# Side-chain swaps in a minibinder against phosphopantetheine adenylyltransferase

A leucine on a helix of the target, bacterial phosphopantetheine adenylyltransferase, is the landmark of this site. Strands and loops of an 80-residue minibinder gather around it, while the binder's second helix lies against neighboring target tyrosines. All structures and changes in binding described here are computed, and none has been tested by experiment.

Target sequence: MKTIAIYPGSFDPITLGHLSILNRAAALFDEVHLMVVHNPNKKVLFSIAERVSLCNKALLEVQAASNIIVDELSSGLLVDKAQELGAQAFIKGFRTSADIEYELPMAQVNRDLSCVETIFLPAEPGYGYVSSSLVKEVLALNGDVSGYVTPNVASALKEKLK

Starting binder sequence: SPYEEGTVALVRRRLPNGRIVDDLWIDGDLLIEGQDVESMRDPRIRAEFVAVLQDIFRNTPLSPAMRAQADEVIDAVRRQ

The two are predicted to dock like this:
């Protein structure tokens, strides 16, 4: 039986922290969908099409596992998409107990609605603090983001924040 | 103020649930939110947080005055 997981997020933009979690998830499942989700409650820097493009470029740049598929959810419910794909799990990264406390109610609702479980993977040391927000702030301060994102993502950020 | 242009500050605050956290502000921008203070009693977690701060300060252009403030932040964390 094919095992399928979904790693959902805004990925605005994708970071090396995201890629680290994704790589570990790809070792556990036959297929992993890197799912770029529209969140109407979140101000985004890049459009969903731009974020999908940056994810694909980032995967090529890091020579990511071939079982990773970039996908998008521009409308509708994540649980319905998961059922359509036959997915068994959502993947979520975490750094702290507060991250889990924040995510736990939704994980329970998603299981109740769809029977899809949520698997929490702890961030690797050195990547736990790397977020899309941190990257944007470092770059806004004219800092070096080459340790946080791939080259094409860094270039896209510089162009967008200019 | 720690939130103003030209400052580097680690600002401590108490959450409604009683937890105490540190936030890193550079030049009025929030770079780290909610680093748990109690967890830093573990010297391994504290050393990891020092490494995070050093990485951010290395990757961010800081004036000499801001560099001195960054050094003070790191020294303060190490003494915890």
């Amino acid at each position: 039986m094919k095992t399928i997981a979904i790693y959902p997020g805004s990925f605005d933009p994708i970071t090396l922290g995201h890629l680290s979690i994704l790589n570990r998830a790809a070792a556990l499942f036959d297929e992993v969908h890197l799912m770029v989700v529209h969140n109407p409650n979140k101000k985004v820097l890049f459009s969903i099409a731009e974020r999908v493009s940056l994810c694909n470029k980032a995967l090529l740049e890091v020579q990511a596992a071939s079982n990773i598929i970039v996908d998008e959810l521009s409308s509708g419910l994540l649980v319905d998409k998961a059922q359509e794909l036959g997915a068994q799990a959502f993947i979520k990264g975490f750094r702290t107990s507060a991250d889990i406390e924040y995510e736990l109610p939704m994980a329970q609702v998603n299981r109740d609605l769809s029977c899809v479980e949520t698997i929490f993977l702890p961030a690797e040391p050195g990547y736990g603090y790397v977020s899309s927000s941190l990257v944007k702030e470092v770059l806004a301060l004219n800092g070096d983001v080459s340790g946080y994102v791939t080259p094409n993502v860094a270039s896209a950020l510089k162009e967008k924040l200019k | 103020s720690p939130y103003e242009e030209g400052t580097v500050a680690l600002v401590r605050r108490r959450l409604p649930n009683g937890r105490i956290v540190d936030d890193l502000w550079i030049d009025g921008d929030l770079l780290i939110e909610g680093q748990d203070v109690e967890s830093m009693r573990d010297p391994r977690i504290r050393a990891e947080f020092v490494a995070v701060l050093q990485d951010i300060f290395r990757n961010t252009p800081l004036s000499p005055a801001m560099r001195a403030q960054a050094d003070e932040v790191i020294d303060a964390v190490r003494r915890q």

That leucine is Leu141, and it shares its helix with Leu134, Glu137 and Val138. Each variant is compared with its parent, the best-ranked design up to that point.

## Pro61Met

Pro61Met ranks lower than the parent. The proline, in a binder loop, rests against target Leu141 and Asn142. With methionine the complex has no reliable predicted arrangement, so contacts cannot explain the loss.

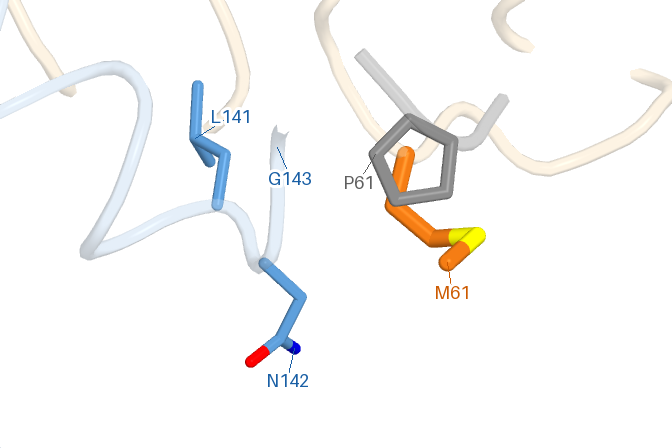
Pro61Met beside target Leu141 and Asn142, with the old side chain gray, the new one orange and target residues blue. Each close-up shows one of several predicted models, with close polar atoms joined by dashes; some don't hold up in repeat predictions, and the text doesn't count them.

## Val21Ile/Asp42Ser/Glu48Ser

Predicted binding is reduced by Val21Ile/Asp42Ser/Glu48Ser. Val21 in the binder's second strand and Asp42 in a loop make no consistent target contact, while Glu48 in the second helix only grazes target Pro125 and Gly126. The variant cannot be placed with confidence, and these sparse contacts offer no reason why.

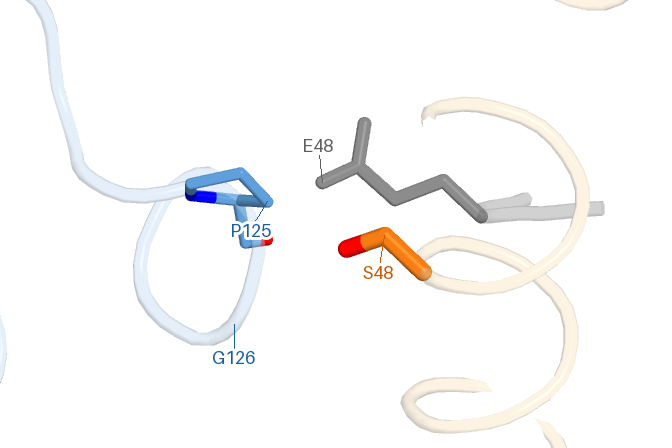
Glu48Ser with target Pro125 and Gly126.

## Ile56Tyr

The calculation disfavors Ile56Tyr. Isoleucine reaches from the binder's second helix to target Leu134, pairing two aliphatic side chains. Tyrosine gives no dependable complex, perhaps because its rigid ring and polar hydroxyl fit this hydrophobic spot poorly.

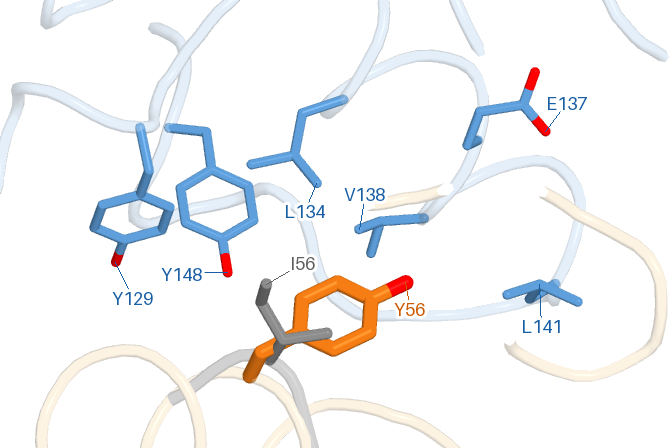
Ile56Tyr laid onto the parent's pose, near target Leu134, Val138 and Tyr148.

## Asp55Tyr

With Asp55Tyr, the modelled interaction gets weaker. The aspartate, on the binder's second helix, lies against target Tyr148 and hydrogen-bonds to it. The variant's placement is uncertain, but trading a compact hydrogen-bond acceptor for a bulky ring plausibly disrupts that pairing.

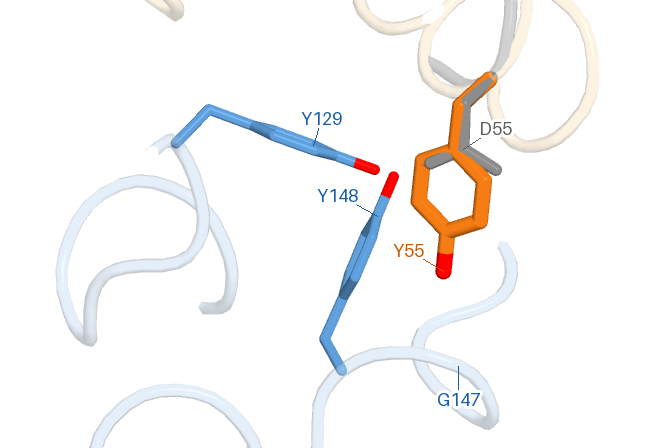
Asp55Tyr superimposed on the parent's pose, with target Tyr129, Gly147 and Tyr148.

## Leu31Trp

Leu31Trp is predicted to impair binding. From the binder's third strand, leucine nestles among target Leu134, Glu137 and Leu141. No convincing complex emerges with tryptophan, whose indole may be too large to fit between strand and helix.

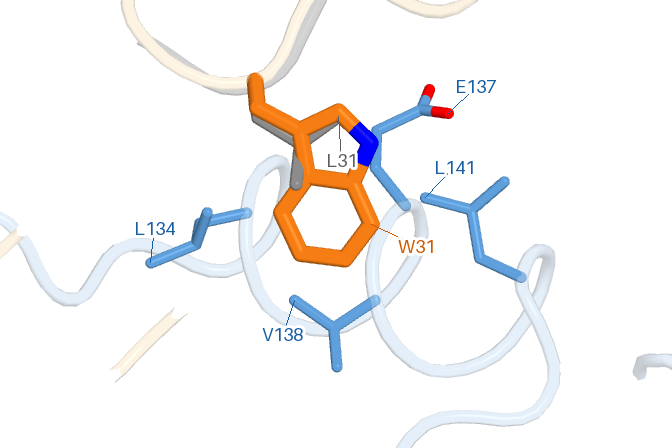
Leu31Trp overlaid on the parent's pose, facing target Leu134, Glu137 and Leu141.

## Arg19Glu/Asp27Glu/Pro61Asp

The Arg19Glu/Asp27Glu/Pro61Asp variant ranks lower. In the parent, Arg19 of the second strand brushes target Ser97 and Ala98, loop residue Asp27 meets Leu141, and Pro61 meets Leu141 and Asn142. Added negative charge may suit this partly acidic site poorly, although the new contacts are unresolved and no swap can be singled out.

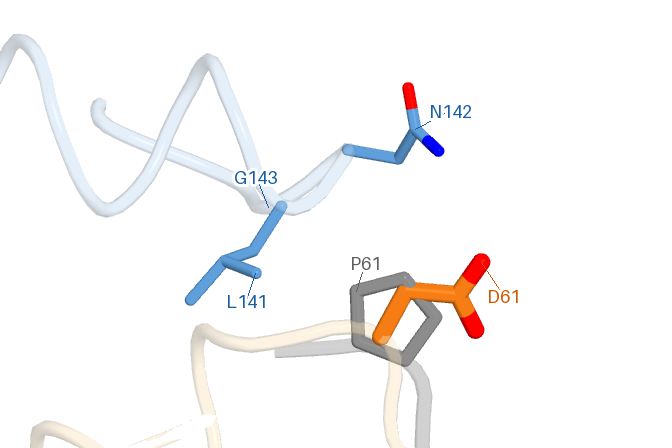
Pro61Asp near target Leu141, Asn142 and Gly143.

## Asp55Val

Asp55Val reduces predicted binding. Valine's side chain cannot reproduce the aspartate's hydrogen bond to target Tyr148, and the binder has no well-defined position. Together with the tyrosine result, this suggests that hydrophobic surface is a poor substitute for the short carboxylate.

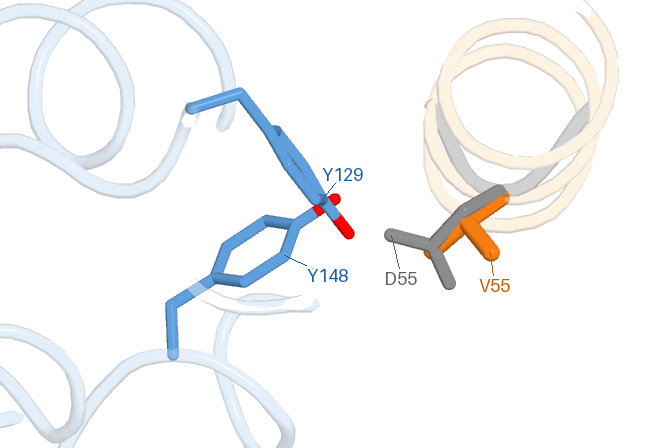
Asp55Val laid onto the parent's pose, with target Tyr129 and Tyr148.

## Thr60Ile

With Thr60Ile, the modelled interaction gets much stronger. Threonine, in the loop after the binder's second helix, touches target Leu141. Isoleucine keeps that contact and also reaches Val138. It retains threonine's branched shape while replacing the hydroxyl with a larger nonpolar group, which probably covers this hydrophobic patch more completely. The variant becomes the parent.

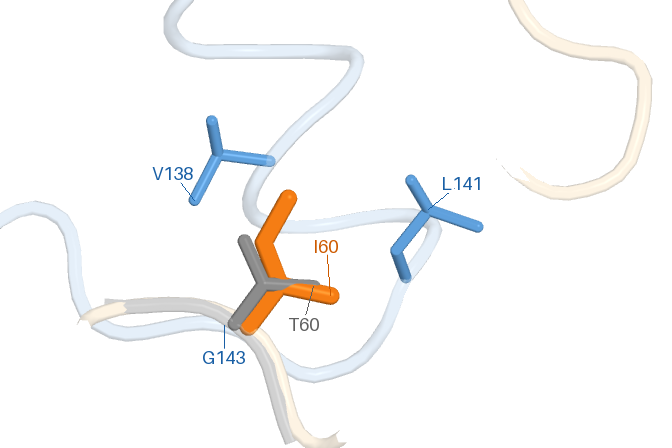
Thr60Ile beside target Val138 and Leu141.

## Asn59Phe

Asn59Phe is strongly disfavored by the calculation. At the end of the binder's second helix, either residue lies against target Asp144 and makes a backbone-to-backbone hydrogen bond with it. Phenylalanine, however, loses asparagine's hydrogen bond to target Tyr148, and binder Asp55 also loses its bond and packing there. Disengaging Tyr148 probably outweighs a new contact between binder Glu48 and target Tyr129.

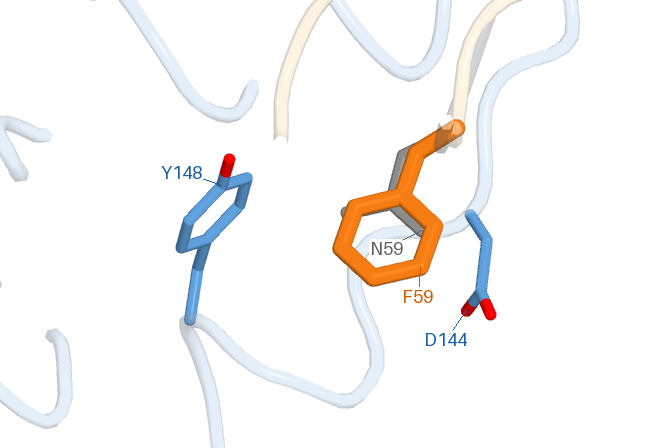
Asn59Phe with target Asp144 and Tyr148.

## Glu48Phe/Phe49Met/Ile60Leu

Predicted binding is greatly reduced by Glu48Phe/Phe49Met/Ile60Leu. The parent's second helix sets Glu48 against target Pro125 and Phe49 against Tyr129, while Ile60 covers Val138 and Leu141. The variant yields no trustworthy arrangement. Losing the aromatic pairing or moving the branch point at position 60 could matter, but neither can be separated from the new ring at position 48.

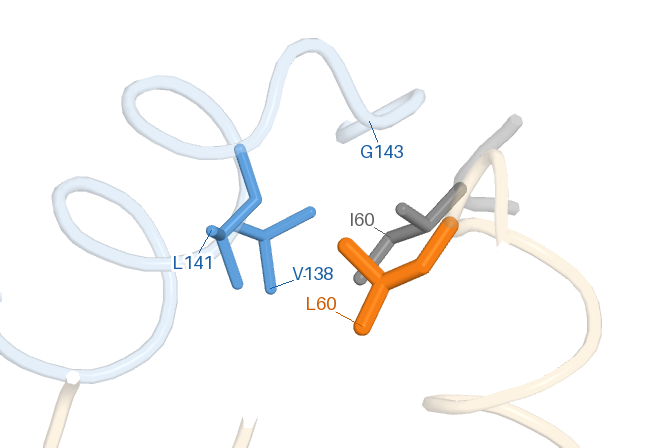
Ile60Leu beside target Val138 and Leu141.

## Asp29Arg

Asp29Arg ranks far higher than the parent. The aspartate, on the binder's third strand, holds a negative charge close to target Glu137. Arginine forms a salt bridge with that glutamate and extends along target Ala140 and Leu141. The gain likely comes from turning repulsion into attraction while adding nonpolar contact. This swap is carried forward with Ile60.

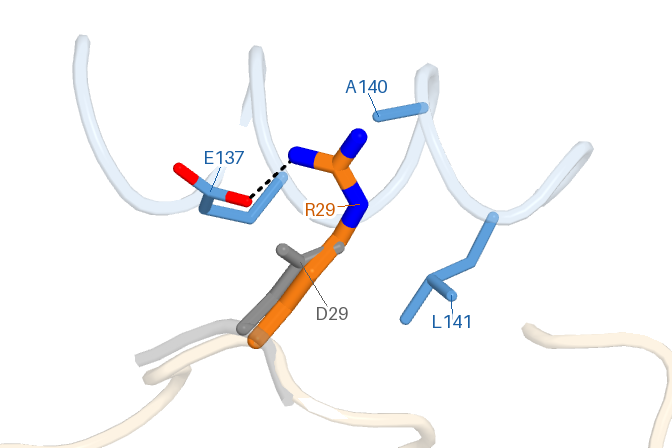
Asp29Arg facing target Glu137, Ala140 and Leu141.

## Ile32Leu/Val52Ala/Asn59Arg

Ile32Leu/Val52Ala/Asn59Arg is predicted to improve binding. On the binder's third strand, Leu32 keeps isoleucine's contact with target Tyr129 and adds Leu134. On the second helix, Ala52 still touches Tyr129 despite being smaller than valine.

Binder Arg59 preserves asparagine's contacts with target Asp144 and adds hydrogen bonds to the backbone of Asp144 and Ser146, a role suited to its long reach and many donors. It leans on Tyr148 instead of hydrogen-bonding to it, while binder Asp55 keeps its bond to that tyrosine but loses its packing. The added contacts plausibly help, though no individual swap can be credited. All three enter the parent.

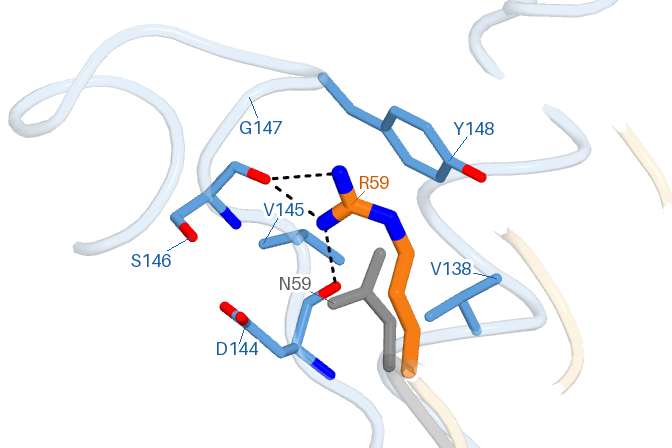
Asn59Arg among target Asp144, Ser146 and Tyr148.

## Pro61Leu

Pro61Leu leaves predicted binding essentially unchanged. In this parent the proline touches only target Asn142, and leucine makes no lasting contact, so that interaction appears dispensable. Methionine was disfavored here in an earlier parent, and the difference could reflect either the side chain or the altered interface around it. Proline is retained.

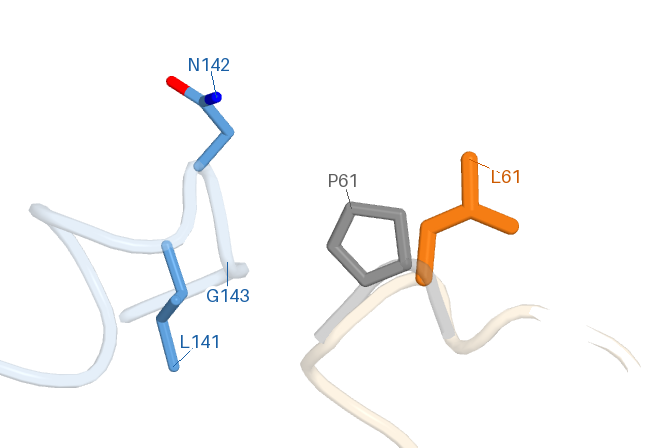
Pro61Leu near target Leu141 and Asn142.

## Ile26Leu

The Ile26Leu variant ranks about level with the parent. Isoleucine on the binder's second strand sits against target Leu141, whereas leucine only skims it. Close packing from this position seems to contribute little, and the parent keeps isoleucine.

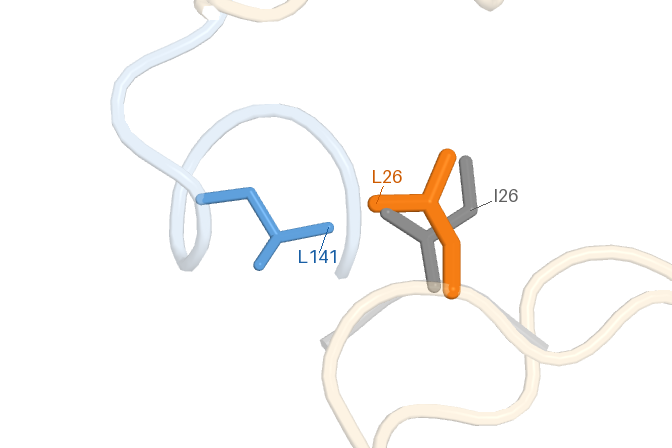
Ile26Leu beside target Leu141.

## Arg19Asp/Arg59Asn/Ile60Asn

With Arg19Asp/Arg59Asn/Ile60Asn, the modelled interaction gets much weaker. Binder Arg19 forms a salt bridge with target Glu101 in this parent, and aspartate loses it. Asn59 regains a hydrogen bond to target Tyr148 but gives up arginine's extra bonds to the Asp144 and Ser146 backbone.

Asn60 still touches target Val138 and Leu141, and binder Pro61 regains contact with Leu141. However, a polar amide is probably costly to bury against such hydrophobic residues. Any of the three swaps could contribute to the decline.

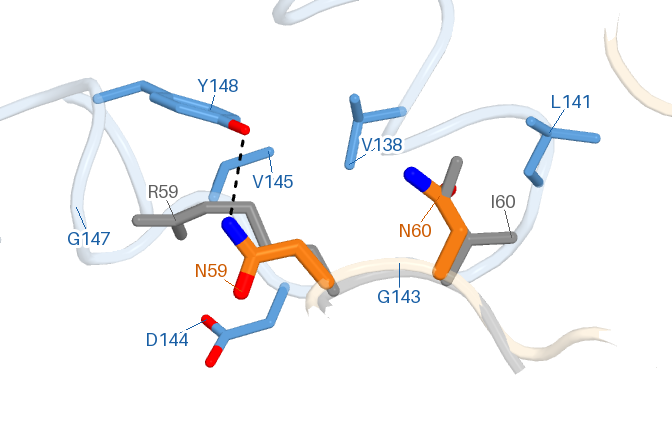
Arg59Asn/Ile60Asn with target Val138, Leu141, Asp144 and Tyr148.

## Arg19Asn/Asp27Val/Asp55Glu

The calculation strongly disfavors Arg19Asn/Asp27Val/Asp55Glu. The swaps respectively remove the charge that pairs with target Glu101, alter a loop residue adjoining Leu141, and lengthen the side chain that bonds to Tyr148. Disturbed polar pairings are a reasonable explanation, but without a credible model of the complex the cause remains open.

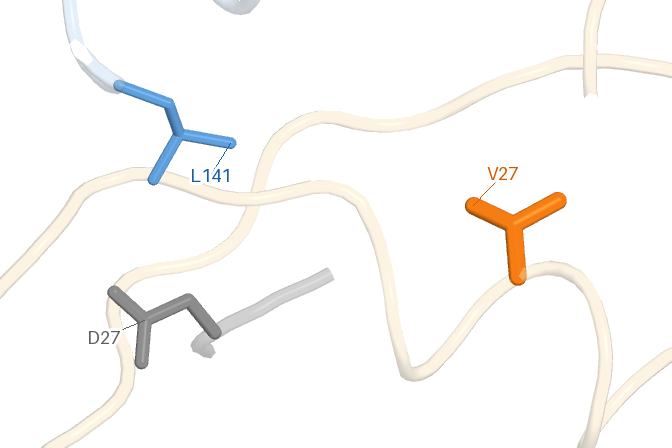
Asp27Val superimposed on the parent's pose, beside target Leu141.

## Glu48Gln

After Glu48Gln, predicted binding is about the same. Glutamate makes only glancing contact with target Pro125 and Tyr129, while the similarly sized, neutral glutamine settles against Pro125. The charge at this position appears unimportant, and the swap is not adopted.

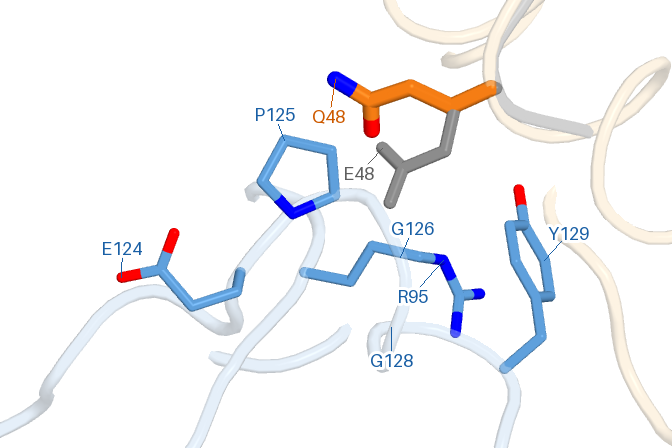
Glu48Gln near target Arg95, Pro125 and Tyr129.

## The resulting design and the target's preferences

The best design overall carries Asp29Arg/Ile32Leu/Val52Ala/Asn59Arg/Thr60Ile. It ranks far higher than the start, and its interface is predicted with confidence.

Final binder sequence: SPYEEGTVALVRRRLPNGRIVDDLWIDGRLLLEGQDVESMRDPRIRAEFVAALQDIFRRIPLSPAMRAQADEVIDAVRRQ

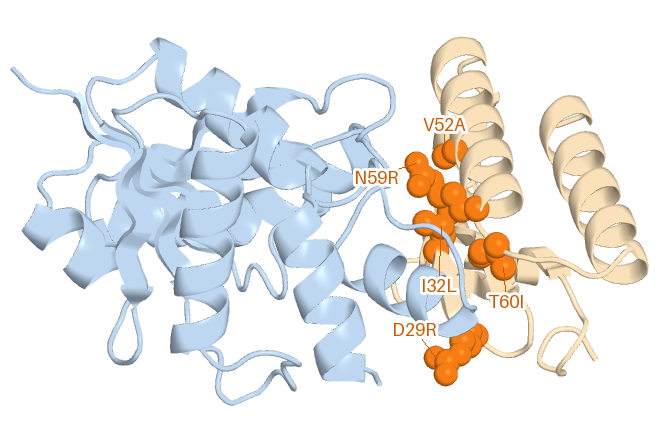
The final complex, with the target pale blue, the binder pale orange and side chains that differ from the start as orange spheres.

The predictions favor aliphatic side chains over target Leu134, Val138 and Leu141, bordered by complementary charge. The clearest support is for isoleucine at binder position 60 and for arginine at 29, opposite target Glu137. Binder Leu31 and Ile56 extend the hydrophobic cover, while Leu32, Phe49 and Ala52 meet target Tyr129.

Around that core, the calculation prefers aspartate at binder position 55, hydrogen-bonded to target Tyr148. Binder Arg59 against the backbone of target Asp144 and Ser146, and Arg19 against Glu101, also appear useful, although their evidence comes from combined swaps. Positions 26 and 48 tolerate conservative changes.

The predictions argue against large aromatic residues at binder positions 31, 55, 56 and 59, against an acid facing target Glu137, and against swaps that leave Tyr148 without a hydrogen-bond partner. More tentatively, they also disfavor a polar side chain at binder position 60.